Side-chain replacements in a minibinder against a MerR family regulator

The target was a MerR family DNA-binding transcriptional regulator from Paenibacillus sp. UNC496MF, or possibly one domain of it.

Target sequence: MYSIGQVAELTGFSIDTLRYYEKIGLTKPPERGPGGQRAYSEEDVRMLSSLHCLKVTGLSLEEMKAFLQEGRCFANPAFPLSAEDREIITSRTRILSEHLARMEAQYVALASIIGQTKEKLDFYNGILEKETVIK

Starting binder sequence: SSASREAIGELQRQIAAVRAAQEEVRRRRAANPGDDDLEEELSALAGALETLEQDLGHELFDDILEVLQNQ

All the structures and effects I describe came from computation, and none was measured by experiment.

Design 1. Now, when it came to H58→F in the binder, predicted binding stayed about where it was. The histidine had hydrogen-bonded to the backbone of target V56 and rested against G58. Phenylalanine gave up that bond and lay across target V56, T57 and G58, while binder F61 lost touch with target Q106. The extra packing may have balanced the losses. The starting design was kept.

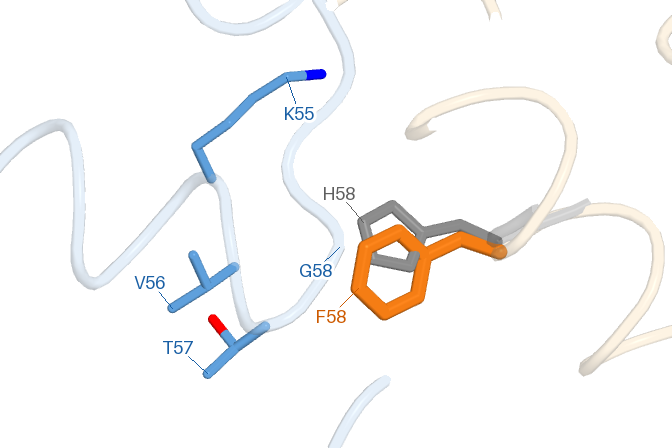
H58→F beside target K55, V56, T57 and G58, with the old side chain in gray, the new one in orange and target residues in blue. Here and below, any dashes link polar atoms that lie close in one sampled model; the text follows the consensus of the predictions, so the two can differ.

Design 2. Introduced into the starting binder, T51→V produced a gain in predicted binding. Threonine, in the second helix, had sat against target L61. Valine met target Y20 and Y21, and binder E40 gained a salt bridge to target R19. Trading a hydroxyl for a methyl at nearly the same size probably suited this aromatic patch. This became the best design so far.

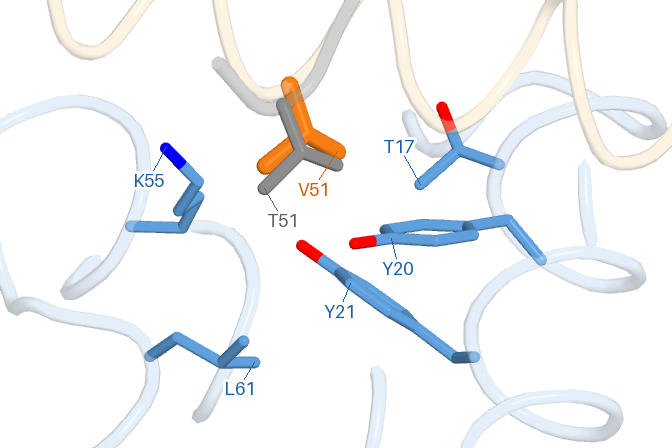
T51→V among target T17, Y20, Y21, K55 and L61.

Design 3. The way I saw it, P33→D was a non-event for predicted binding. Neither proline nor aspartate made a lasting contact with the target from this binder loop, so the new charge presumably had little to act on. Proline stayed.

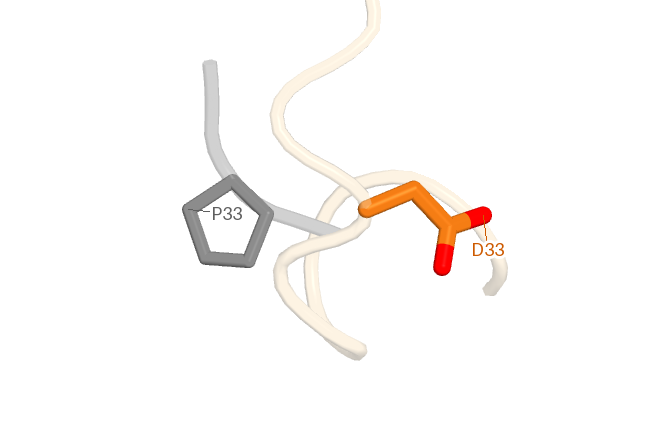
P33→D, with the old binder laid onto the new pose and no target residue near enough to draw.

Design 4. When it came to E59→Q/L60→A, modelled binding got better. These second-helix positions had no stable target partner before or after, so the contacts did not explain the gain. The pair removed a negative charge and shortened a hydrophobic side chain, but I could credit neither alone. Both were carried forward.

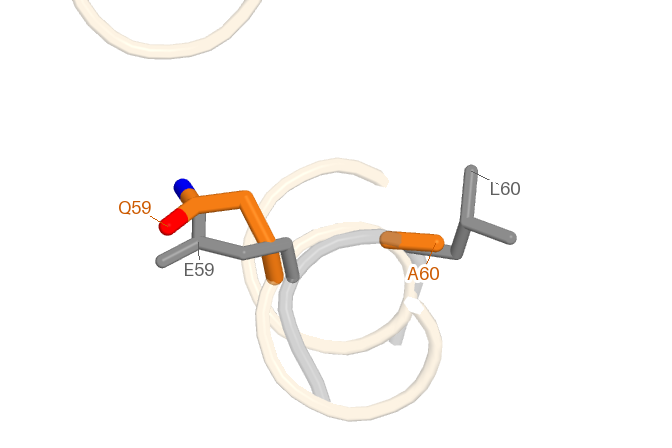
E59→Q/L60→A, with no target residue close enough to show.

Design 5. Introduced into the best design so far, G47→F produced a large loss in predicted binding. Glycine, in the second helix, had only grazed target D16, T17 and Y20, and with phenylalanine the binder could not be placed reliably. I inferred that the helix ran too close to the target here to fit a ring. Glycine was kept.

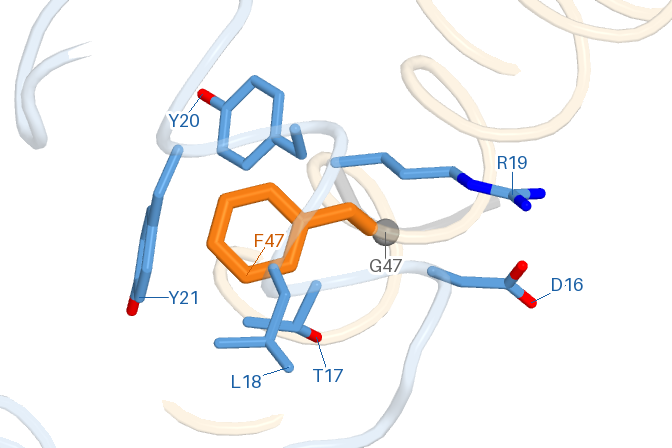
G47→F laid onto the earlier pose, beside target residues D16 through Y21.

Design 6. As I read it, S43→H/L65→S was a heavy loss for computed binding. Binder S43 had hydrogen-bonded to target D16 and R19, while L65, far along the same helix, had nestled against target Q106, A109 and L110. The variant had no trustworthy bound arrangement. Crowding at the first site, lost hydrophobic packing at the second, or both could have been responsible, and the pair was dropped.

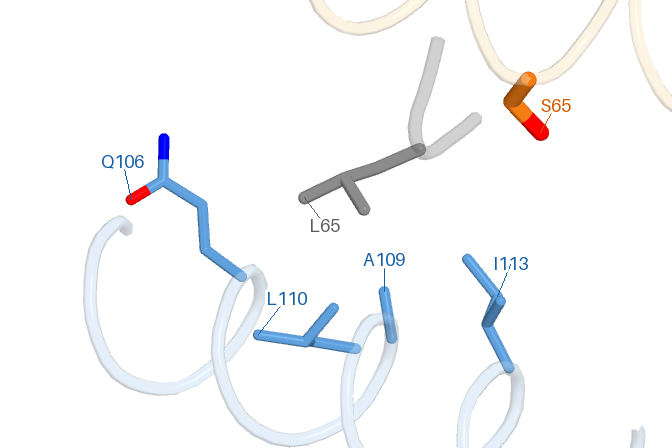
L65→S laid onto the earlier pose, with target Q106, A109, L110 and I113.

Design 7. Now, with G47→K, predicted binding got much worse. Where glycine had skimmed target D16, T17 and Y20, lysine left the binder's placement uncertain, although its charge might have complemented D16. Since a flexible cation and an aromatic ring fared alike, lack of room seemed the likeliest cause. Glycine again stayed.

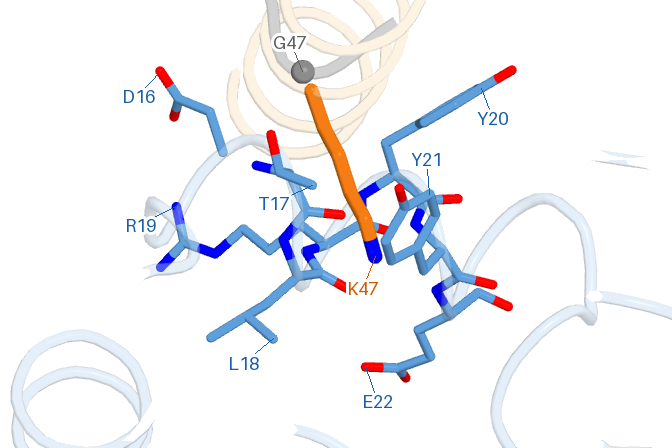
G47→K superimposed on the earlier pose, beside target residues D16 through E22.

Design 8. Put into the best design so far, E41→N/D55→G produced a steep drop in expected binding. Binder E41 had merely brushed target K23, whereas binder D55 had formed a salt bridge with target K55. No dependable complex emerged. Glycine would remove that bridge and could loosen the second helix, though its effect was not separated from that of N41. Neither was retained.

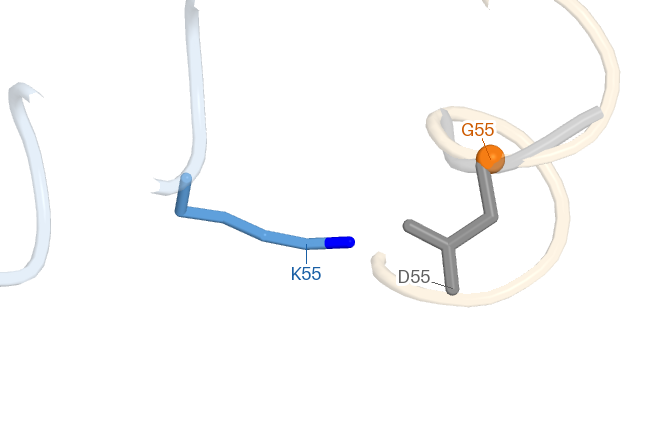
Binder D55→G laid onto the earlier pose, with target K55.

Design 9. To my eye, L68→F made little difference to predicted binding. Near the end of the second helix, leucine and phenylalanine both leaned on target I113. The larger hydrophobic group found no additional partner, which may be why it offered no advantage. Leucine remained.

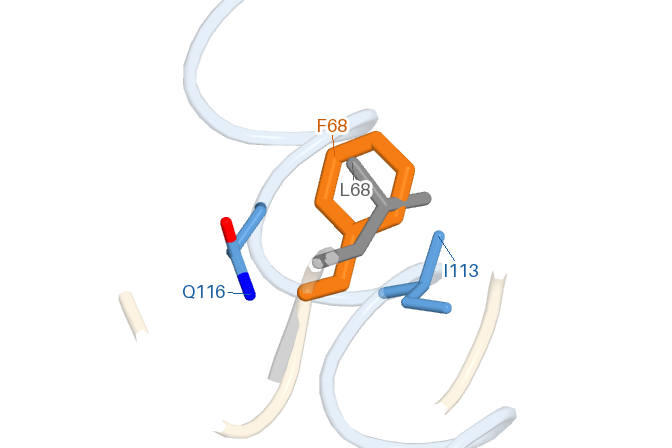
L68→F near target I113 and Q116.

Design 10. When it came to S43→N/A48→W, modelled binding got far worse. Serine had supplied hydrogen bonds to target D16 and R19, and binder A48 had fitted against target Y20. The new pose was too uncertain to interpret. Both replacements added bulk near binder G47, so I suspected crowding from either or both. They were discarded.

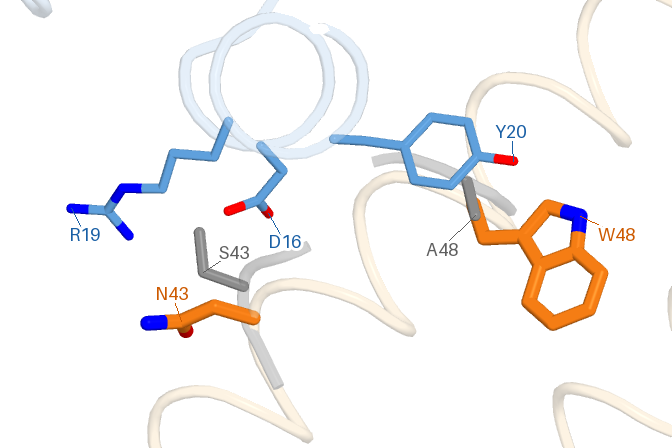
S43→N/A48→W with target D16, R19 and Y20.

Design 11. Introduced into the best design so far, S43→D/E50→R produced a large predicted loss. Binder S43 had bonded to target D16 and R19, and binder E50 had hydrogen-bonded to target S14 and T17 despite the like charge of D16 nearby. The variant settled into no convincing position. Aspartate may have repelled D16, and arginine may have sacrificed the glutamate's bonds. Neither was carried forward.

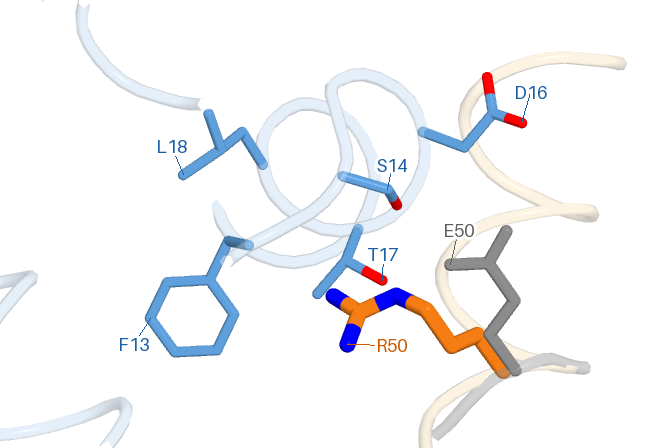
E50→R laid onto the earlier pose, near target S14, D16 and T17.

Design 12. The way I saw it, E50→K/L68→H was a loss for predicted binding. Lysine touched target S14 but lacked the glutamate's hydrogen bonds to S14 and T17. Histidine kept contact with target I113 and reached Q116, while binder L65 parted from target L110. Relieving the repulsion near target D16 apparently did not make up for the lost bonds or a more polar residue 68. The pair was set aside.

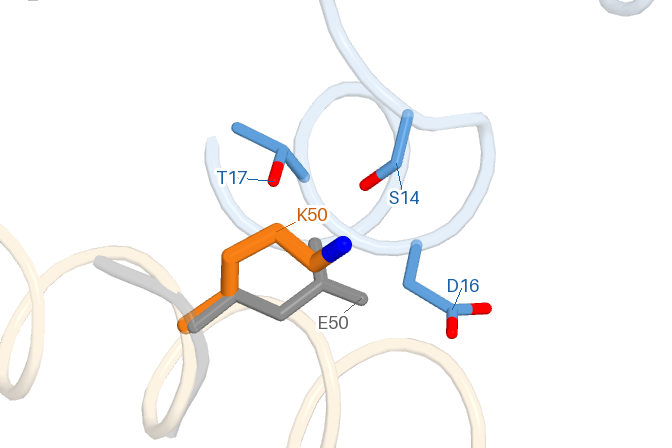
E50→K with target S14, D16 and T17.

Design 13. Now, as for S43→P/D55→N, computed binding got much worse. With no reliable complex to inspect, I could only reason from the old contacts. Proline lacks the serine hydroxyl that lay by target D16 and R19 and can distort a helix, while neutral asparagine cannot form a salt bridge with target K55. Either could have mattered, and neither was kept.

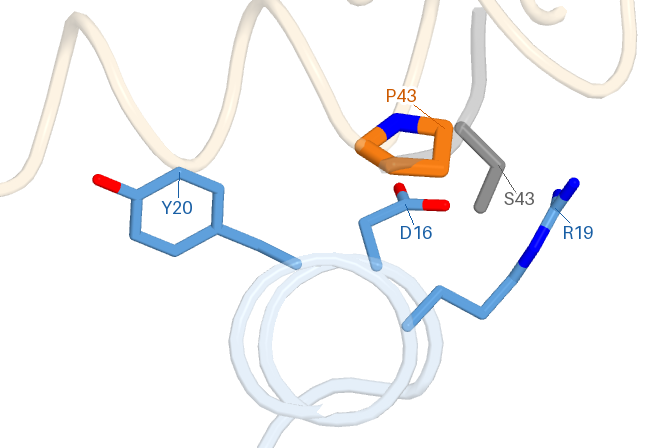
S43→P beside target D16, R19 and Y20.

Design 14. Added to the best design so far, L52→H/I64→T produced a gain in predicted binding. Neither original second-helix residue had consistently engaged the target. Histidine now made glancing contact with target Y20 and L61, threonine found no regular partner, and binder L65 lost its contact with target L110. These small shifts did not clearly explain the gain. The two replacements went forward together.

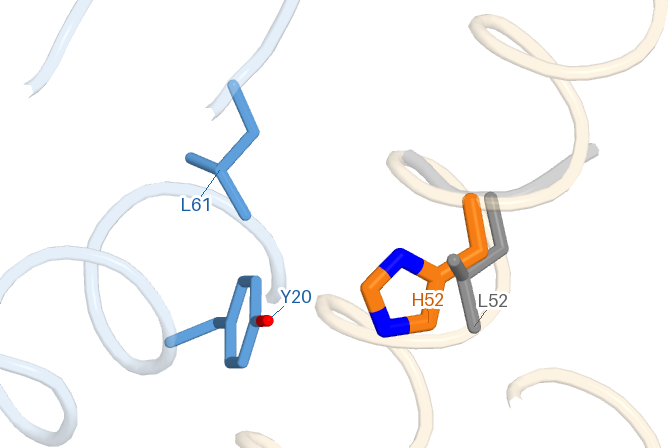
L52→H near target Y20 and L61.

Design 15. As I saw it, H58→F in this newer background was again a non-event for modelled binding. Histidine had touched target V56 and G58 and bonded to the V56 backbone. Phenylalanine exchanged that bond for contact with target T57, while binder D55 and D62 picked up packing against target S60 and Q106, respectively. Either ring seemed to serve, and histidine stayed.

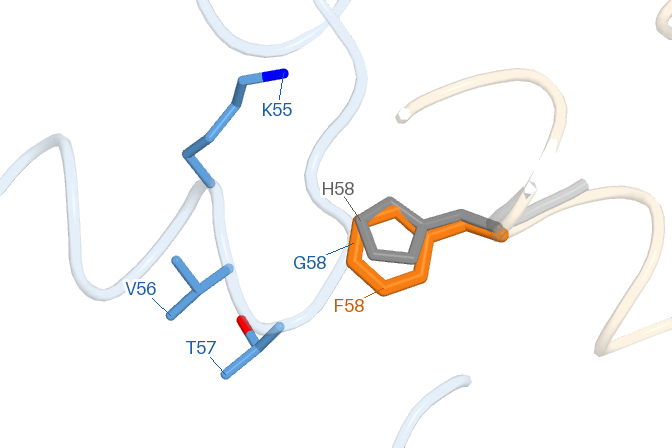
H58→F alongside target K55, V56, T57 and G58.

Design 16. When it came to A46→K/E66→K, both in the second helix, predicted binding got better. Alanine had rested against target D16, and K46 kept that contact while adding a salt bridge. Position 66 had no persistent target contact either way. Binder D55 also gained contact with target S60, and binder A44 lost it with target K23. The bridge was a plausible explanation, but the shift in overall charge could also have helped. Both lysines were carried forward.

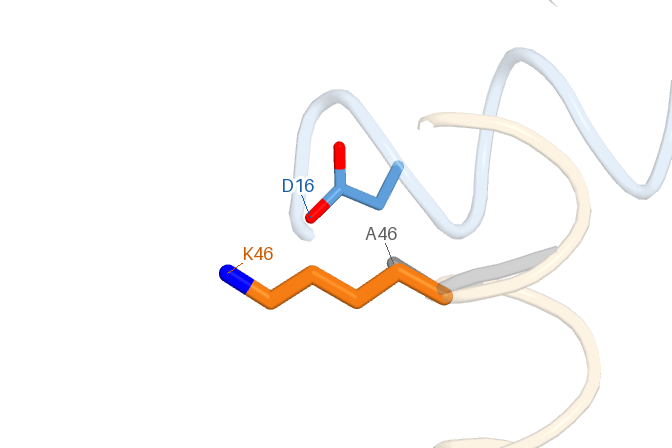
A46→K with target D16.

Design 17. Introduced into the best design so far, K46→R/L68→V produced essentially no net change in expected binding. Arginine preserved the packing and salt bridge with target D16, valine still met target I113, and binder H52 gained a hydrogen bond to target Y20. Each replacement conserved the chemistry of its site, which probably accounted for the tie. Neither was adopted.

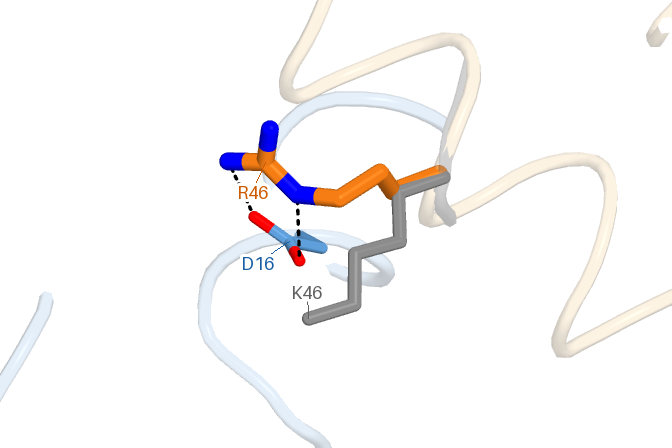
K46→R with target D16.

The best overall was design 16, which carried A46→K/T51→V/L52→H/E59→Q/L60→A/I64→T/E66→K. It was predicted to bind far better than the start, and its interface was modelled with confidence.

Final sequence: SSASREAIGELQRQIAAVRAAQEEVRRRRAANPGDDDLEEELSALKGALEVHEQDLGHQAFDDTLKVLQNQ

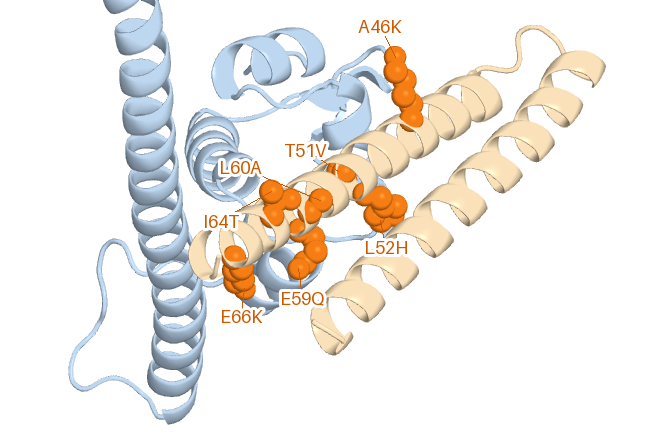
The whole final complex, with the target in pale blue, the binder in pale orange and side chains that differ from the start as orange spheres.

For this target, the predictions favored a long binder helix with polar and hydrophobic patches along one face. Near its beginning, acidic E40 paired with target R19 and R38, small S43 bonded to target D16 and R19, and E50 bonded to target S14 and T17. Lysine or arginine at 46 complemented target D16, although that benefit was never isolated. Glycine was preferred at 47, with small A48 against target Y20. Valine at 51, which finally lay against target Y20, Y21 and L61, gave the only gain traced to a single replacement.

Farther along, the favored designs kept acidic D55 opposite target K55, a ring at 58 over target V56 and G58, and D62 bonded to target Q106. Hydrophobic L65 covered target Q106 and A109, while leucine, phenylalanine or valine at 68 met target I113.

The predictions argued most directly against large side chains at 47. On the less certain evidence of paired replacements, they also discouraged replacing S43, enlarging A48, reversing the charge of E50, neutralizing D55, and making 65 or 68 polar.